Engineer: How does a binder grip a mostly helical surface where a few hydrophobic side chains lie among many charged and polar ones? The target is a GatB/YqeY domain-containing protein from Candidatus Magasanikbacteria.

Target sequence: MNTKEKIEQDAVVALKNKESRLSILRMLKTALQNAIIEKRGKENNPQVELTEEEVLSIIRRQIKQLKDALVDFAKANRTELLEKAQEEIIVLEQYLPAELTVEEVAKLVDEAIKELSATAKDLGKVMGLVMKKAGGRAEGNTVKELVSKKLV

Starting minibinder: MKEEEKLLEELIKEVKKYNEKKNEIEEKLADEDDIDEILDFFKKPFKKFIEVIKYYAKGGNLKIRAIVLKVAGEIKKDFMREVEVVKENQ

Predicted complex (target, then binder):
Amino acid sequence: MNTKEKIEQDAVVALKNKESRLSILRMLKTALQNAIIEKRGKENNPQVELTEEEVLSIIRRQIKQLKDALVDFAKANRTELLEKAQEEIIVLEQYLPAELTVEEVAKLVDEAIKELSATAKDLGKVMGLVMKKAGGRAEGNTVKELVSKKLV
Amino acid sequence: MKEEEKLLEELIKEVKKYNEKKNEIEEKLADEDDIDEILDFFKKPFKKFIEVIKYYAKGGNLKIRAIVLKVAGEIKKDFMREVEVVKENQ
């Protein structure tokens, strides 16, 4: 069962059980619907679906928007909105795969450097290949730090 | 292709409006026990949404019509599933 299907199933469960997470799951479903329509239009294909990576990207974008809003809510002393946004972030993070450890990222960096026969001039190429291999489970800053250390 | 992009933008707007109305209705009805009133609130916005989408489907080429109809079908399936849950909670 892919992430989109899990979200849809969880929204049904939240509706049945009158759970507070229902609102953020519906917001996420709407974001996915809009992305599906846009993709079908751009590709001129009514049958195309979102890939797993595209679903995860949308979830990360929603989390980023909520995290940015936390700063504003904290500055304005909007405690209720702050707490709601924090709860919503926790719900959304449950759909993301576990992040790779520093050791796992370091292994991908070593593989990418070897595959590309990279030198210090190839930082961007190594970064790109590592991010692709990581499948969205690694932060760009962490990868950049490790690549920079290993290309010295 | 600009006219087709505009039709798809309008479809996205209508999907967003429908979903916002649906969520407003459910928030208002969270404590209601009258299932017939709940179902009536779902029926009217959904019927209006389908009528609007059929109107835009007439204006597009075959691929745009197929996209609009696919989206309408997916929303109908989702709507019917939520109606079933509301019925089960009674």

Analyst: It has to cover the nonpolar patches while giving the polar groups partners, and here it uses its first and third helices. Every structure, gain, loss and neutral effect we discuss is a computational estimate, not a measurement.

Engineer: What does A66Y/I67M/D78L do on the third helix?

Analyst: It is predicted to weaken binding greatly. Originally, A66 touches target P46, I67 lies against target R40 and P46, and D78 pairs with target K29. The variant has no reliable pose, so crowding near the proline and loss of the salt bridge are only possible explanations.

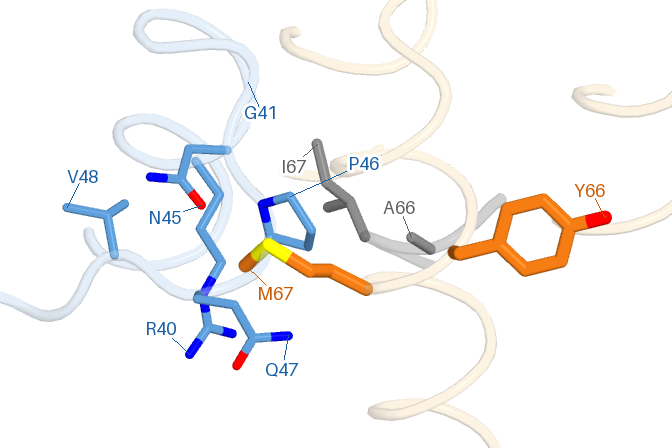
A66Y and I67M are overlaid on the earlier pose near target R40 and P46, with old side chains gray, new ones orange and target residues blue. Dashes in these pictures mark polar contacts in a single prediction; some don't hold up in repeat predictions, and the text doesn't count them.

Engineer: And I12E/E74R/E82I?

Analyst: Predicted affinity falls steeply, and the binder's placement becomes uncertain. The mutations put a charge where I12 covered target N34 and I37, and remove the acids that paired with target R40 and R26. Any of these could be costly.

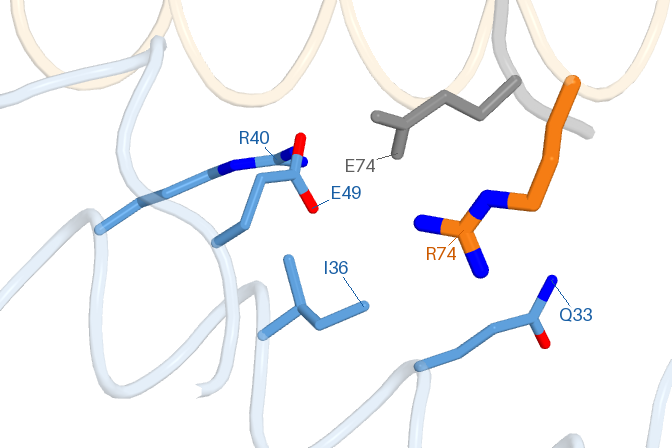
E74R is overlaid on the earlier pose near target Q33, R40 and E49.

Engineer: How does N19L/K63L/V85I compare with the start?

Analyst: It is far inferior by the score, with no trustworthy pose. Leucine cannot make N19's hydrogen bonds to target T30 and Q33. K63 had rested on target N44, and V85 on target L15 and K16, but the loss cannot be assigned to one position.

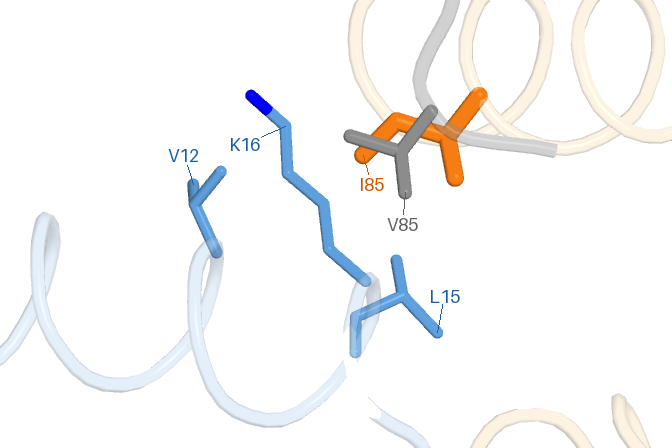
V85I is overlaid on the earlier pose beside target V12, L15 and K16.

Engineer: What about E27D/P45A/V71T?

Analyst: That is predicted to improve binding, and it becomes the best design so far. Binder position 71 meets target I37 as either valine or threonine, and the other two positions make no lasting contact. Replacing proline might steady the binder's second helix, but the contacts do not explain the gain.

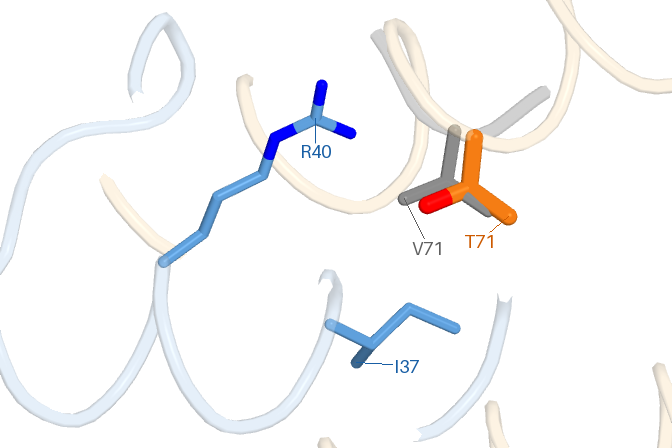
V71T is shown with target I37 and R40.

Engineer: Suppose we add E26T/V86L.

Analyst: Predicted affinity rises, so both are kept. T26 gives up a salt bridge and only grazes target R26, while L86 reaches target L15, which valine did not steadily touch. Binder L8 also picks up target I37. The added hydrophobic contact plausibly outweighs the lost charge pair.

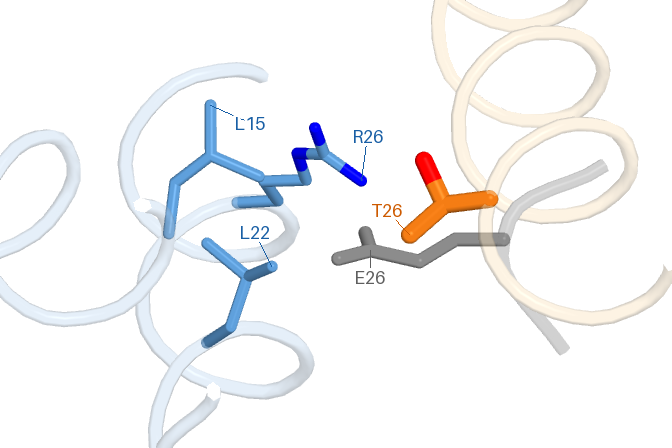
E26T is shown with target L15, L22 and R26.

Engineer: What happens with N19L/I64F/N89L?

Analyst: The set is predicted to be neutral and is not kept. L19 trades a hydrogen bond to target T30 for packing on T30 and Q33. L89 likewise trades one to the backbone of target K16 for packing on that residue, while position 64 stays clear of the target. These exchanges may roughly cancel.

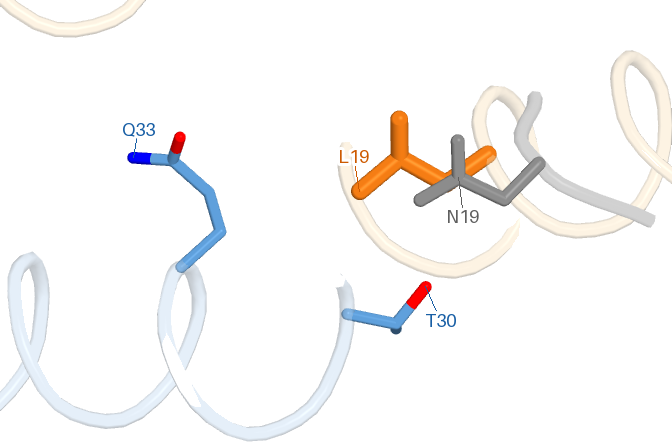
N19L is shown beside target T30 and Q33.

Engineer: And L8R/N19L/I64F?

Analyst: This is predicted to impair binding. R8 leaves target I37 and hydrogen-bonds to the backbone of G41, L19 drops the bond to target T30 and leans on Q33, and F64 reaches target N44. The pose shifts, pulling binder L11 off target I37 and binder I12 off N34 and E38. The new contacts apparently do not repay that rearrangement.

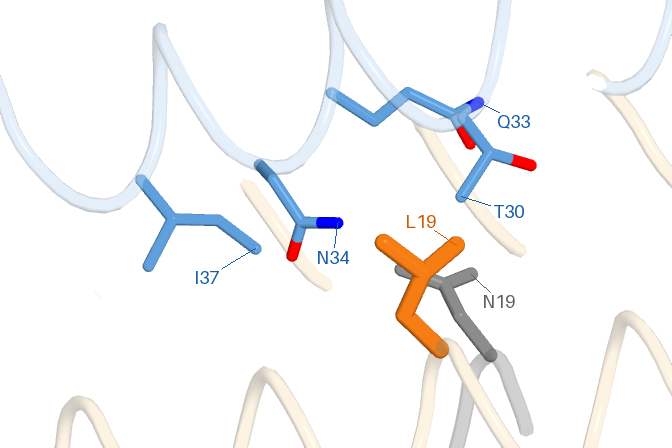
N19L is shown near target T30, Q33 and N34, with the old binder overlaid on the new pose.

Engineer: How does K70D/T71E/E74D fare?

Analyst: It is predicted to be strongly deleterious, with no dependable pose. K70 had lain along target R40 despite their like charges and hydrogen-bonded to Q47. E74 had bound target Q33 and R40. Shorter side chains may miss those partners, and glutamate at 71 could place a charge beside target I37, which threonine only brushed.

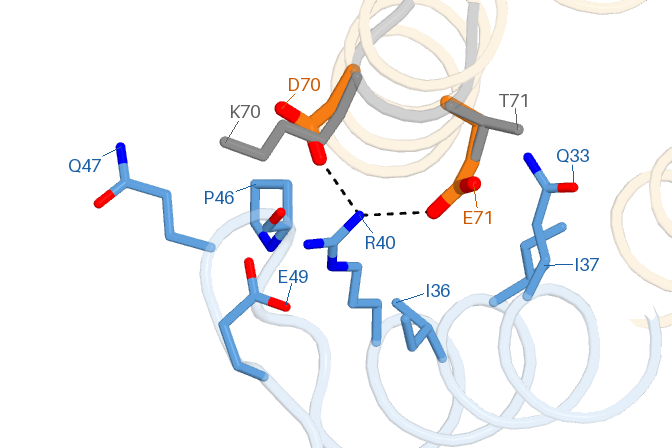
K70D and T71E are shown with target Q33, I37, R40 and Q47.

Engineer: What of K22R/E82Q?

Analyst: It is inferior by the score. Binder position 22 remains a positive charge near target R26, while Q82 still touches target L15 but loses the salt bridge to R26. Binder D27 pairs with that arginine instead, which suggests that a substitute acid elsewhere may not be enough.

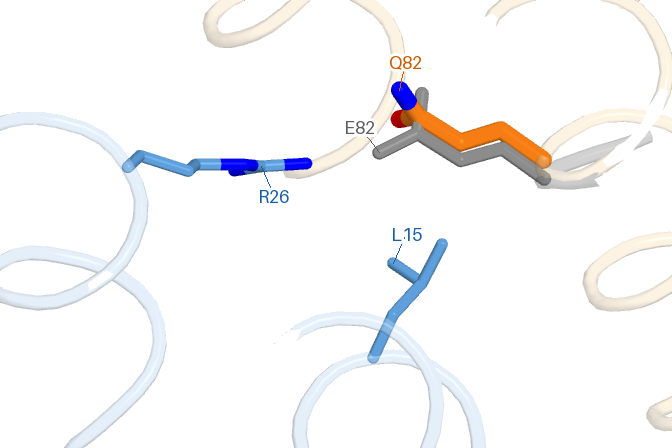
E82Q is shown with target L15 and R26.

Engineer: What does L11D/I67V do?

Analyst: Predicted affinity drops sharply. L11 covered target I37, whereas aspartate makes no stable contact. V67 keeps target R40 and P46 and adds N44 and N45, but the binder moves, and its L8 and I12 lose contacts. A charge replacing hydrophobic cover is the likelier cause.

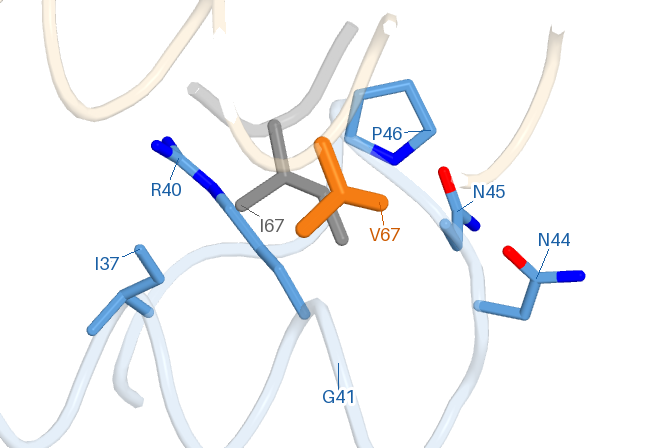
I67V is shown with target R40, N44, N45 and P46.

Engineer: And L8F/E74K/D78E?

Analyst: They are predicted to weaken binding severely, leaving the pose unresolved. Lysine at 74 would face target R40 with a like charge where there was a salt bridge. The larger F8 and longer E78 might also disturb the fit at target I37 and K29, respectively.

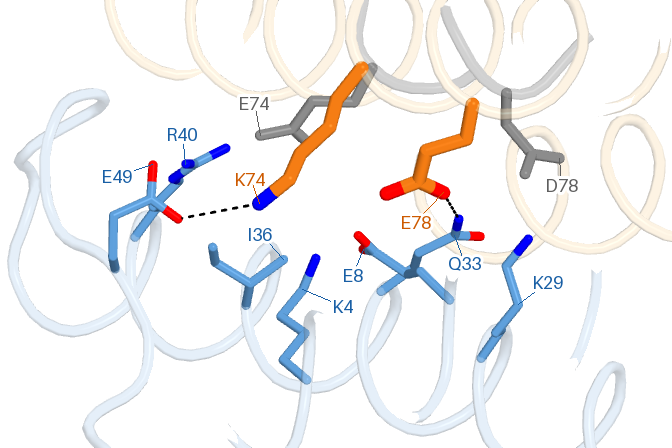
E74K and D78E are shown with target K29, Q33, R40 and E49.

Engineer: Where does L8N/K70D/E82V land?

Analyst: It is far inferior by the score, and no credible pose emerges. It removes the leucine on target I37, the lysine reaching Q47 and the glutamate paired with R26. Both K70D variants fare badly, so an acid there seems unhelpful despite the nearby target R40, though neither isolates it.

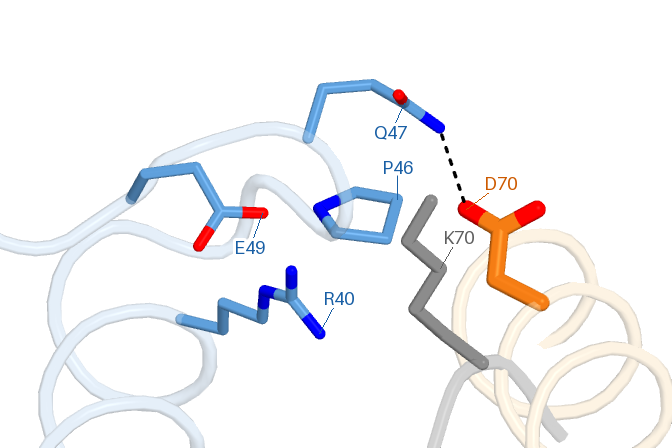
K70D is shown with target R40, P46, Q47 and E49.

Engineer: What about V15N/N19Y/I67M?

Analyst: The combination is predicted to impair binding substantially. N15 keeps valine's contact with target Q33 and adds hydrogen bonds to N34 and the T30 backbone. Y19 replaces a hydrogen bond with packing on target K29 and T30, and M67 adds target G41. Meanwhile, binder L8 loses target I37 and binder K70 loses Q47. The new bonds may not repay the cost of taking a polar group out of water.

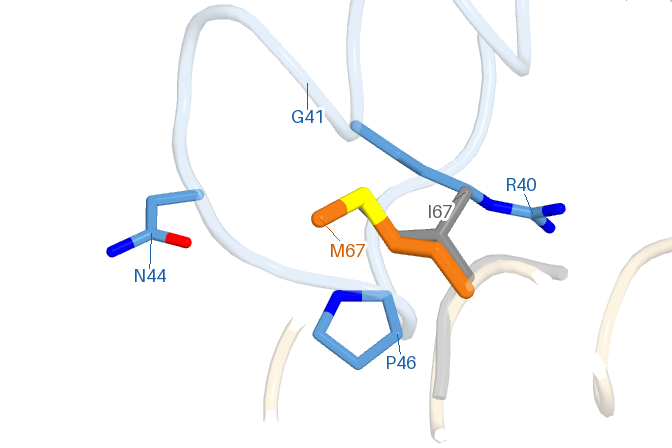
I67M is shown with target R40, G41, N44 and P46.

Engineer: How does L11F/K63L/I67V compare?

Analyst: Predicted affinity is essentially unchanged, so the best design so far stays. F11 covers target I37 as leucine did, and V67 retains target R40 and P46. L63 loses a hydrogen bond to the backbone of target N44 but touches N44 and G41. Since I67V is tolerated here, L11D looks more responsible for the earlier drop.

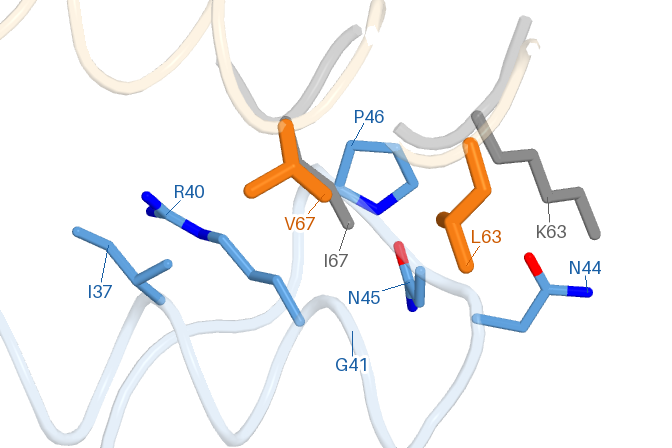
I67V and K63L are shown with target R40, G41, N44 and P46.

Engineer: And L8R/D34S/N89L?

Analyst: This is predicted to strengthen binding, and all three are carried forward. R8 retains target I37 and adds G41, presumably using the nonpolar part of its long side chain. L89 swaps its backbone hydrogen bond for packing on target K16, and binder loop position 34 remains out of contact. Binder I12 and V15 gain interactions with target N34. L8R and N89L each appeared earlier without benefit, alongside N19L/I64F, so context seems to matter.

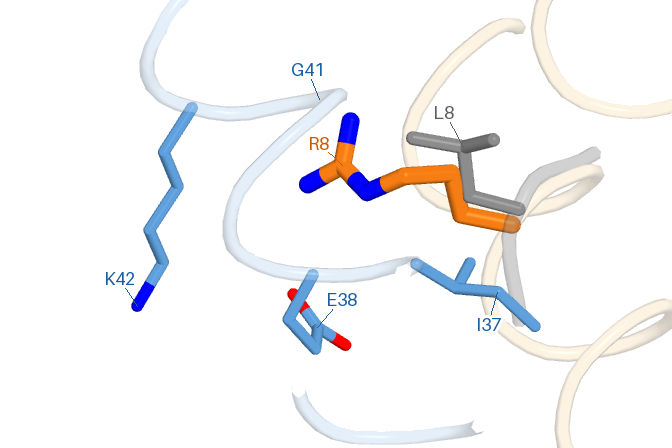
L8R is shown with target I37, E38 and G41.

Engineer: What does L11N/E20K/E74R do?

Analyst: It is predicted to be highly deleterious, and the binder cannot be placed with confidence. It makes the cover on target I37 polar, reverses the charge touching target M27, and removes the acid bound to target Q33 and R40. Arginine at 74 could ease repulsion from target E49, but would probably repel R40.

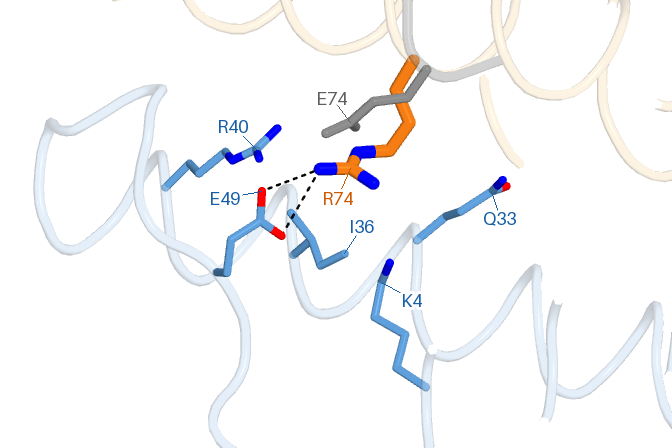
E74R is shown with target Q33, R40 and E49.

Engineer: Which design comes out best overall?

Analyst: The one combining E27D/P45A/V71T, E26T/V86L and L8R/D34S/N89L. It is predicted to bind far better than the start, with a confidently modelled interface.

Final sequence: MKEEEKLREELIKEVKKYNEKKNEITDKLADEDSIDEILDFFKKAFKKFIEVIKYYAKGGNLKIRAIVLKTAGEIKKDFMREVEVLKELQ

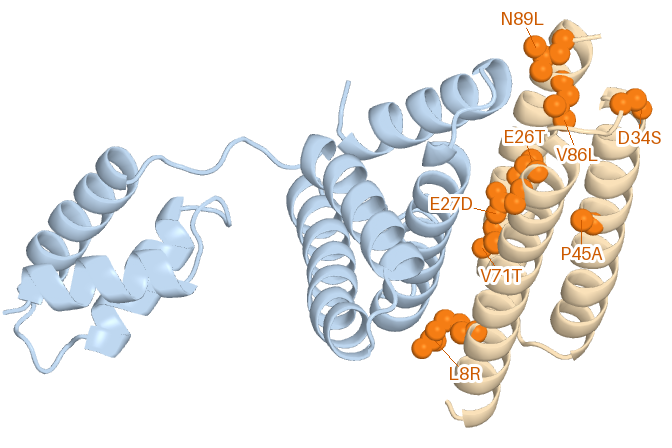
The final complex shows the target in pale blue, the binder in pale orange and side chains changed from the start as orange spheres.

Engineer: So what does this target want from a binder?

Analyst: The predictions favor nonpolar cover on two patches. Binder L11 and I12 cover target I37, helped by R8, and phenylalanine is tolerated at 11. Binder V85, L86 and L89 cover target L15 and K16. An aliphatic residue at binder position 67, isoleucine or valine, suits target R40.

Around these, they favor binder E74, D78 and E82 pairing with target R40, K29 and R26, respectively, plus binder K70 reaching target Q47 and binder N19 bonding to target T30. Not every salt bridge appears necessary, since the one from binder E26 is lost in a variant predicted to improve binding.

They disfavor polar residues at binder positions 11, 12 and 15, methionine at 67, aspartate at 70, and replacing the acids at 74, 78 or 82, even with another acid where that was tried. Because the mutations come in groups, the firmest of these warnings are the recurring ones, especially at 74 and 82.